# Substitutions in a minibinder against a Capnocytophaga DUF1016 protein

The target was a DUF1016 N-terminal domain-containing protein from Capnocytophaga.

Target sequence: METLQKCIIDIKQILLQAQQKAYQATAFAMIEGFWRIGRRIVEEEQQGSIRANYGEQVIAQLSKELGKGFSKRTLWDYKKFYLTFPNIEDCAHMCAQLTWSHIRLIMRVESNQARDYYLQETAQQHWSVRTLERNINTLSSFCY

Starting binder sequence: MTDEEKFKEIKEEMRKKYEELLEEAKKKTTEDDQDDVITELMEYAFKKMAEVGELFKDDPNFEKYKKEHDELYDKYLEEMKKI

The predicted pose of the binder on its target:
Amino acid sequence: METLQKCIIDIKQILLQAQQKAYQATAFAMIEGFWRIGRRIVEEEQQGSIRANYGEQVIAQLSKELGKGFSKRTLWDYKKFYLTFPNIEDCAHMCAQLTWSHIRLIMRVESNQARDYYLQETAQQHWSVRTLERNINTLSSFCY
Amino acid sequence: MTDEEKFKEIKEEMRKKYEELLEEAKKKTTEDDQDDVITELMEYAFKKMAEVGELFKDDPNFEKYKKEHDELYDKYLEEMKKI
Repeated sequence: METLQKCIIDIKQILLQAQQKAYQATAFAMIEGFWRIGRRIVEEEQQGSIRANYGEQVIAQLSKELGKGFSKRTLWDYKKFYLTFPNIEDCAHMCAQLTWSHIRLIMRVESNQARDYYLQETAQQHWSVRTLERNINTLSSFCY
Repeated sequence: MTDEEKFKEIKEEMRKKYEELLEEAKKKTTEDDQDDVITELMEYAFKKMAEVGELFKDDPNFEKYKKEHDELYDKYLEEMKKI
């Protein structure tokens, strides 16, 4: 757990850097920050490869040490964001048109093809988060 | 309208929105729901940071405006974390 000090410092620094970038860029800076946090969590988990369930301990301990704003679900979402969209250029395209709430919903879709469909339709049709969620739930029922 | 007057208006607008979000956060009962309001505050704040940058990047007081905005945002973020 003390080995996480560098990771905690890095996460705090990522958010500070995103804040500085926001004055120079669009709202993308926040979403890029979340992506970089996800990448940093994955990097930490990989450094502890010989311990059973080390990855579960990483998120739980980060949540404890970082406090409010960093629930286990929130940190898991950042990690999943990076794993789902590991190319930063794909992140930039998506973030230009979507909120974090849209991205969280789309990440839950397992099929790459379905995710691309939802990204395209949300951007083109200007779906609200509620509309996107309804369509994912409905279409998921039909894809059986 | 001067840049200082424009920034003052933006700052008052932000304060009102941050107060609304703080009250919303107080109504949430789970850690996940509270995080969602914190994320909403961040999304609003980053949009305003981009607006401040767009409007005032050439103003000699730009660093002052950034500092004042950062202080306001940090204040409300810390208040939300205390809930």

Every structure and outcome here came from computer prediction, with nothing measured in a lab.

## The acidic patch and the Tyr23 face

Trial 1 changed the starting binder's Asp36 to Gly and Asp70 to Thr. Asp36, in helix 2, had formed salt bridges with target Arg73 and Arg104, while Asp70, in helix 3, had hydrogen-bonded to target Gln19 and Tyr23. As a result, predicted affinity fell sharply, and the starting design remained the parent. Thr70 kept hydrogen bonds only to Tyr23, Gly36 made no lasting contact, and nearby binder residues Asp32 and Gln34 lost hydrogen bonds. Removing a charge opposite the arginines probably hurt, and glycine may also have loosened the helix.

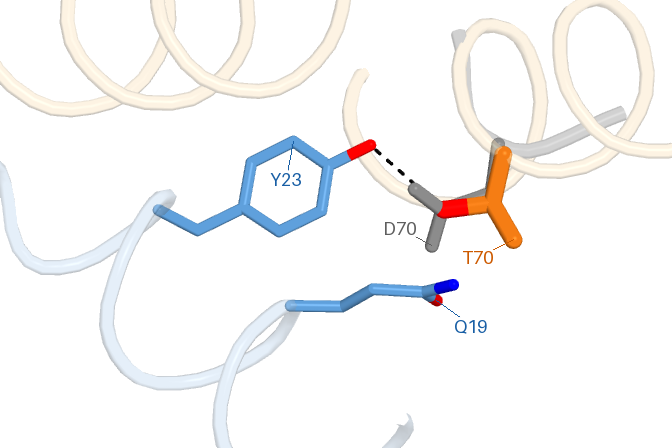
Asp70 to Thr beside target Gln19 and Tyr23, with the old side chain gray, the new one orange and target residues blue. In every panel, a dashed line is a polar contact in that particular model; the text follows the consensus of the predictions, so the two can differ.

Trial 2 paired Asp32 to Tyr with Asp35 to Asn, both in helix 2. Asp32 had formed a salt bridge with target Arg73 and a hydrogen bond with target Ser71. Asp35 had hydrogen-bonded to the backbone of target Gly69 and Ser71, and to the Ser71 and Thr74 side chains. With these substitutions, the binder was predicted to hold the target far less firmly. It could not be placed reliably, so new contacts were unknown. Carboxylates are strong hydrogen-bond acceptors and were probably hard to replace at this polar site.

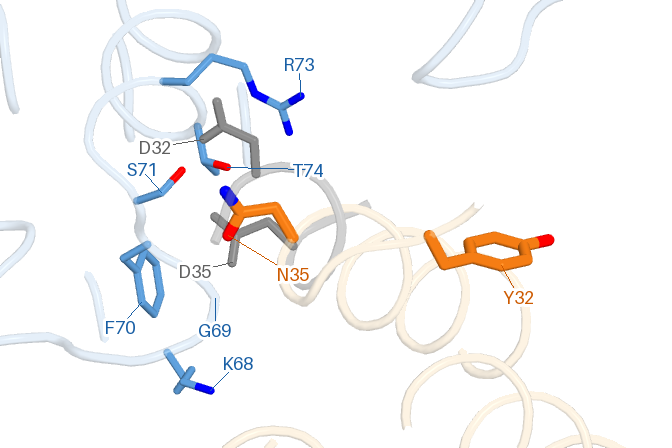
Asp32 to Tyr and Asp35 to Asn, laid onto the parent's pose, near target Gly69, Ser71, Arg73 and Thr74.

Trial 3 combined Asp35 to Gln, at the same target loop, with Gly53 to Thr, where helix 2 had just brushed target Tyr23. Predicted affinity was greatly diminished versus the parent. No dependable pose emerged. The longer, neutral glutamine may have fitted the loop poorly, or threonine may have crowded a spot that had held no side chain.

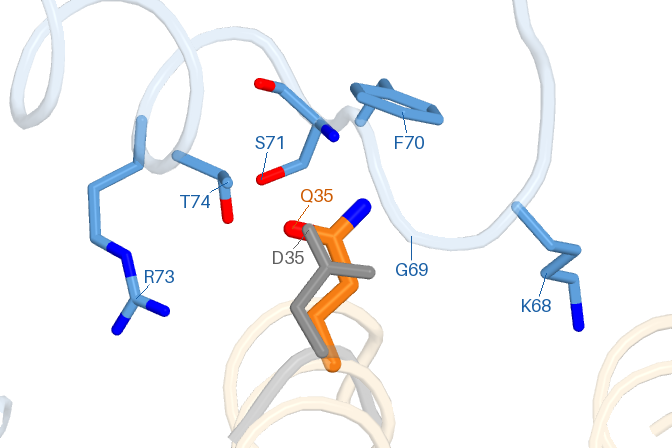
Asp35 to Gln, laid onto the parent's pose, near target Gly69, Ser71 and Thr74.

Trial 4 made Ile38 to Ala and Val52 to Tyr in helix 2. Ile38 had grazed target Lys68 and Gly69, and Val52 had rested against target Tyr23. In terms of predicted binding, this was a step backward from the parent. Ala38 had no persistent contact, while Tyr52 still met Tyr23 and binder Phe62 joined it. The added aromatic contact did not account for the decline, which might have reflected the lost bulk at position 38.

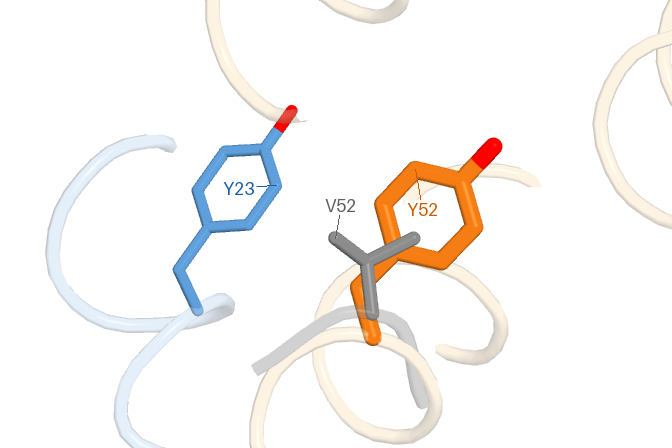
Val52 to Tyr beside target Tyr23.

Trial 5 changed Asp35 to Ile and Asp36 to Ala, residues that had engaged the target's Gly69 to Thr74 stretch and its Arg73 and Arg104, respectively. As a result, computed affinity dropped steeply. The binder's position became uncertain. Neither hydrocarbon side chain can accept a hydrogen bond or balance an arginine, which probably left the target's polar groups without partners.

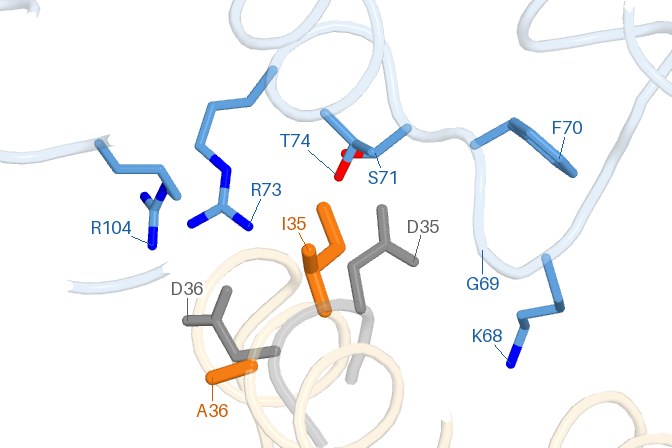
Asp35 to Ile and Asp36 to Ala, laid onto the parent's pose, near target Ser71, Arg73, Thr74 and Arg104.

## The middle of helix 2 and its flanks

Trial 6 introduced Phe46 to Glu and Lys81 to Gly. Phe46 had nestled among target Ala18, Gln19, Ala22, Ala29 and Met30, and Lys81, late in helix 3, had lain against target Lys68. With this pair, the binder was expected to grip the target much less firmly. The prediction did not settle on a trustworthy arrangement. Burying a charge in a largely nonpolar pocket was a likely cause, although the glycine could have contributed.

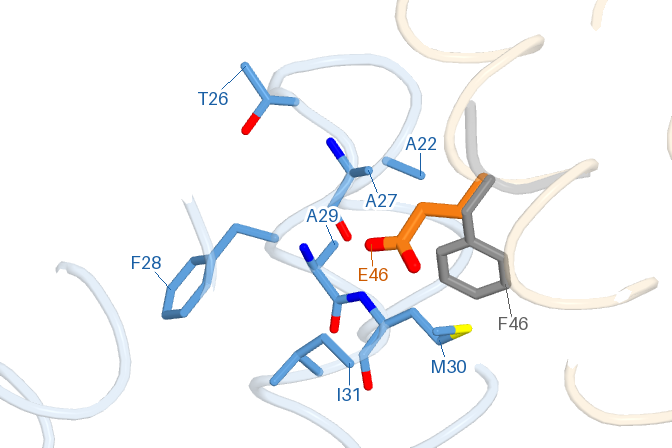
Phe46 to Glu, laid onto the parent's pose, near target Ala22, Ala29 and Met30.

Trial 7 made Glu31 to Phe and Ala50 to Leu in helix 2. Glu31 had leaned on target Ser71, while Ala50 had touched target Thr26 and shared a backbone hydrogen bond with target Ala22. Modelled affinity ended far below the parent's. The complex was too uncertain for contacts to be read. The backbones ran close together at position 50, perhaps leaving too little room for leucine, and phenylalanine may have suited the polar site poorly.

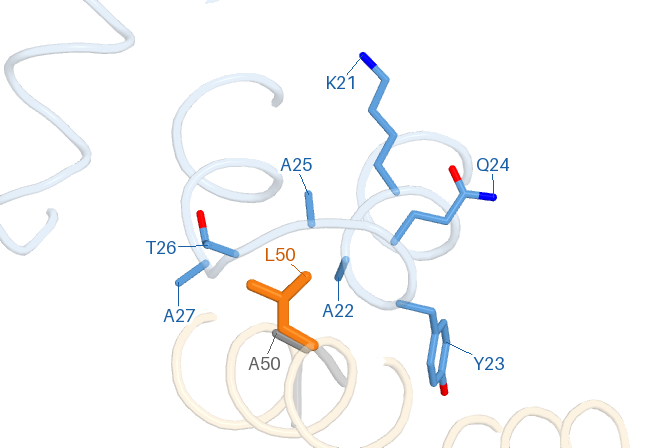
Ala50 to Leu, laid onto the parent's pose, near target Ala22, Ala25 and Thr26.

Trial 8 paired Asp36 to Ala, opposite target Arg73 and Arg104, with Glu43 to Asp. Glu43 had lain along target Met30 and hydrogen-bonded to the backbone of target Trp100. For predicted binding, this was a large step back from the parent. Ala36 only skimmed Arg104, Asp43 only skimmed target Met30, Thr99 and Trp100, and binder Thr39 lost its contact with Trp100. Alanine could not form the salt bridges, and aspartate, though still acidic, was probably too short to reach the backbone.

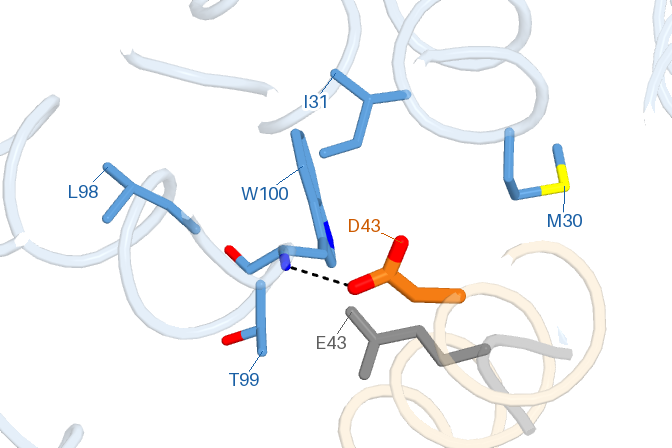
Glu43 to Asp near target Met30, Thr99 and Trp100.

Trial 9 changed Thr39 to Ile and Asp74 to Asn. Thr39, in helix 2, had sat against target Phe34 and Trp100, and Asp74, in helix 3, had made marginal contact with target Gln19. As a result, predicted affinity increased, and this variant became the parent. Both new residues kept the same partners. Isoleucine is branched like threonine but larger and nonpolar, so it plausibly suited the aromatic rings better, though its effect was not separated from that of Asn74.

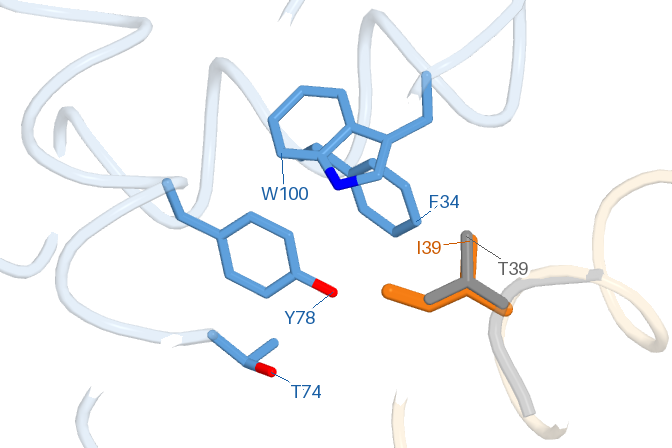
Thr39 to Ile among target Phe34, Thr74, Tyr78 and Trp100.

Trial 10 combined Met42 to Phe with Glu43 to Gln in helix 2. Met42 had contacted target Met30 and Phe34, and Glu43 had reached the backbone of target Trp100. With these changes, the binder held the target less firmly in the prediction. Phe42 kept the same neighbours, while Gln43 lay against target Met30 and Thr99 without the Trp100 hydrogen bond. Binder Tyr73 also came away from target Gln19. As with Asp43, the missing bond may have mattered, or the rigid ring may have fitted less well than flexible methionine.

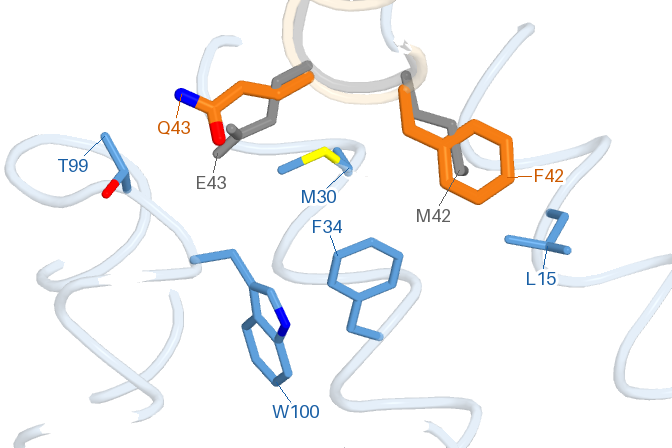
Met42 to Phe and Glu43 to Gln near target Met30, Phe34, Thr99 and Trp100.

## Around target Gln19, Ala22 and Tyr23

Trial 11 made Glu54 to Lys in helix 2 and His69 to Tyr in helix 3. Glu54 had had no regular target partner, and His69 had hydrogen-bonded to target Tyr23. Predicted affinity improved greatly over the parent, and both substitutions were carried forward alongside Ile39 and Asn74. Lys54 likewise stayed clear of the target, and Tyr69 only grazed Tyr23, without the hydrogen bond. The contacts did not explain the gain, and neither substitution could be credited alone.

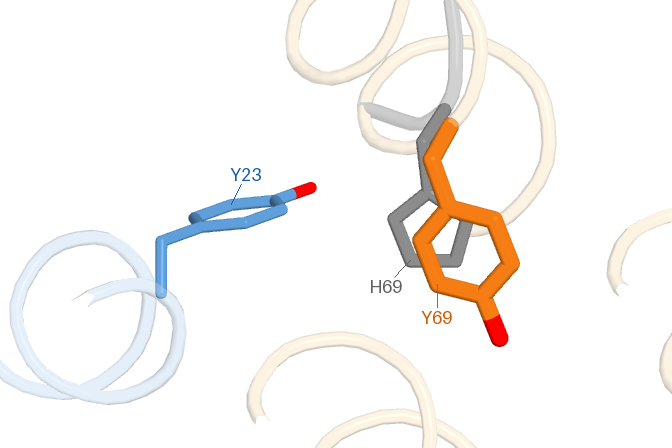
His69 to Tyr beside target Tyr23.

Trial 12 introduced Phe46 to Ile and Ile83 to Tyr. Phe46 had occupied the pocket by target Ala22 and Met30, and Ile83, at the binder's C-terminus, had made a backbone hydrogen bond with target Lys68. In predicted binding, this was a major setback relative to the parent. Ile46 touched target Gln19, Ala22 and Met30 but no longer Ala18 or Ala29, and binder Met42 lost target Phe34. Tyr83 had only faint contact with Lys68. Taken with Glu46, this suggested that the pocket needed the ring's reach as well as its nonpolar surface.

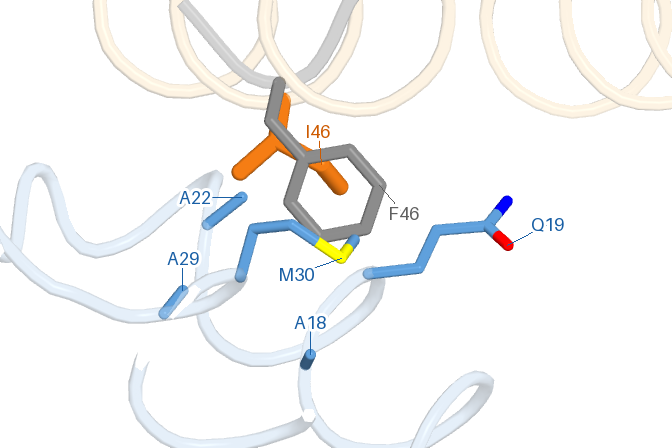
Phe46 to Ile among target Ala18, Gln19, Ala22, Ala29 and Met30.

## The Lys68 to Arg73 stretch and the helix 3 contacts

Trial 13 changed Asp35 to Asn and Ala50 to Asn. Asp35 had hydrogen-bonded to target Gly69, Ser71 and Thr74, and Ala50 had met target Ala22 and Ala25. As a result, expected affinity decreased greatly. Asn50 preserved alanine's contacts. Asn35 bonded to the backbone of target Gly69, Phe70 and Ser71 but lost the bonds to the Ser71 and Thr74 side chains, and binder Gln34 lost its bond to target Lys68. Since even this close mimic lost those bonds, aspartate's charge probably mattered, though position 35 was never changed alone.

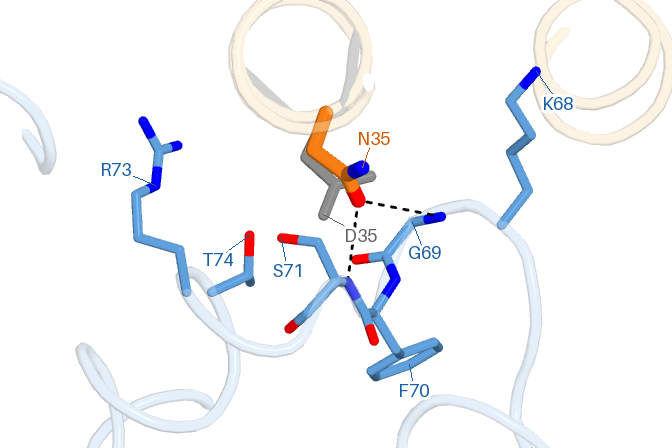
Asp35 to Asn near target Gly69, Phe70, Ser71 and Thr74.

Trial 14 paired Gln34 to Lys with the reversal Ile39 to Thr. Gln34, in helix 2, had hydrogen-bonded to target Lys68, and Ile39 had sat against target Phe34 and Trp100. With both changes, the modelled binder held on far less firmly. Thr39 kept the aromatic contacts, while Lys34 put a positive charge close to Lys68, which gained a salt bridge with binder Glu31. Charge repulsion was a likely cost, possibly compounded by the more polar residue at position 39.

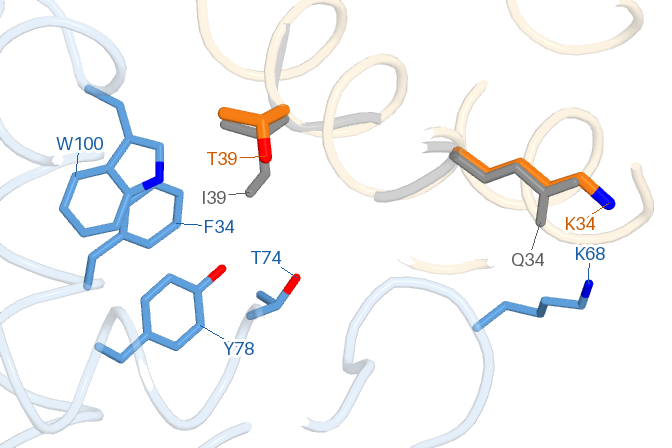
Gln34 to Lys and Ile39 to Thr near target Phe34, Lys68 and Trp100.

Trial 15 made Lys66 to Ile and Lys81 to Asp in helix 3. Lys66 had lain against target Tyr23 and hydrogen-bonded to it through the backbone, and Lys81 had touched target Lys68. Computed affinity was much reduced from the parent's. Ile66 still touched Tyr23 but lacked the hydrogen bond. Asp81 gained a backbone hydrogen bond with Lys68 but no salt bridge, and binder Gln34 lost its bond to that lysine. The lost bonds may have outweighed the new one.

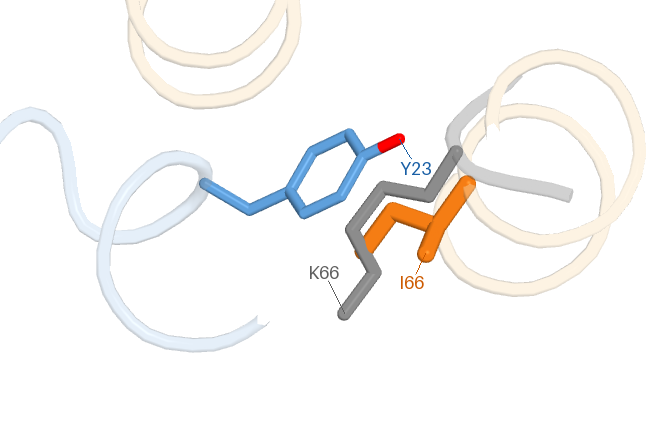
Lys66 to Ile beside target Tyr23.

Trial 16 combined Asp32 to Gln with Asp70 to Leu. Asp32 had hydrogen-bonded to target Ser71 and Arg73, and Asp70 to target Gln19, Gln20 and Tyr23. In terms of predicted binding, this was a long step backward from the parent. Gln32 merely rested against Arg73 and Leu70 against Gln19, while binder Asp36 lost its salt bridge with Arg73. Stripping hydrogen bonds from both ends of the interface probably explained the loss.

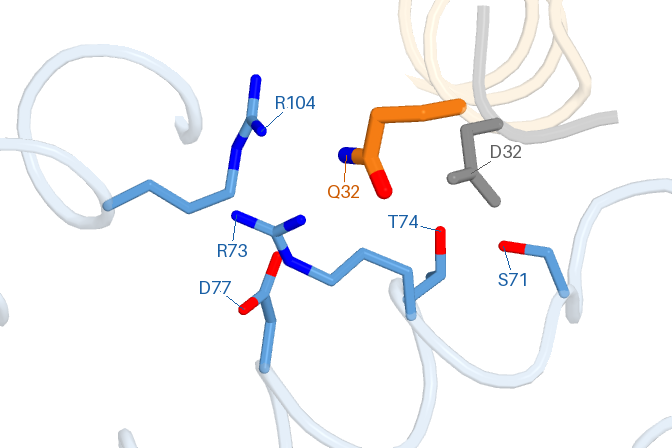
Asp32 to Gln near target Ser71, Arg73 and Thr74.

## The whole interface

The best design came from trial 11 and carried Thr39 to Ile, Glu54 to Lys, His69 to Tyr and Asp74 to Asn. It was predicted to bind far better than the starting design, with a confidently modelled interface.

Final binder sequence: MTDEEKFKEIKEEMRKKYEELLEEAKKKTTEDDQDDVIIELMEYAFKKMAEVGKLFKDDPNFEKYKKEYDELYNKYLEEMKKI

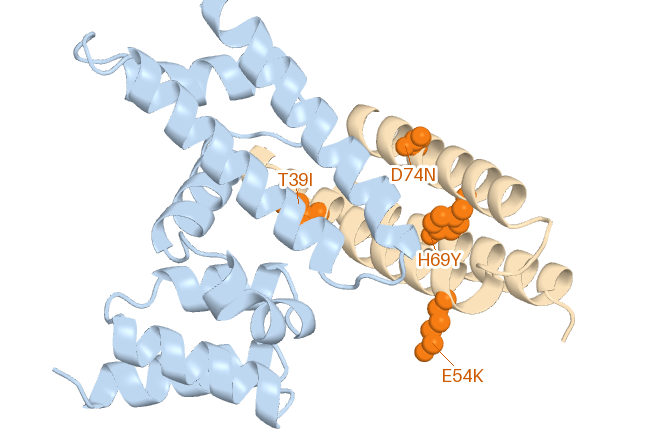
The whole final complex, with the target pale blue, the binder pale orange and the side chains that differ from the start as orange spheres.

Because substitutions always came in pairs, preferences at single positions remained inferences. At one end of helix 2, the predictions favored aspartates at binder positions 32, 35 and 36, facing the target's Gly69 to Thr74 stretch and Arg104, with neutral Gln34 beside target Lys68. In the middle, they favored nonpolar side chains: Ile39 against target Phe34 and Trp100, Met42 against target Met30 and Phe34, and Phe46 in the pocket by target Ala22. Glu43 supplied the length and charge to engage the target's Trp100 backbone.

Around target Gln19, Ala22 and Tyr23, the predictions favored a small Ala50 and hydrogen bonds from binder Lys66 and Asp70. They also favored the pairing of Lys54 with Tyr69, for reasons the contacts left open. They argued against neutralizing the aspartates at 32, 35, 36 or 70, putting a positive charge at 34, shortening or neutralizing Glu43, placing a charged or smaller residue at 46, and enlarging Ala50.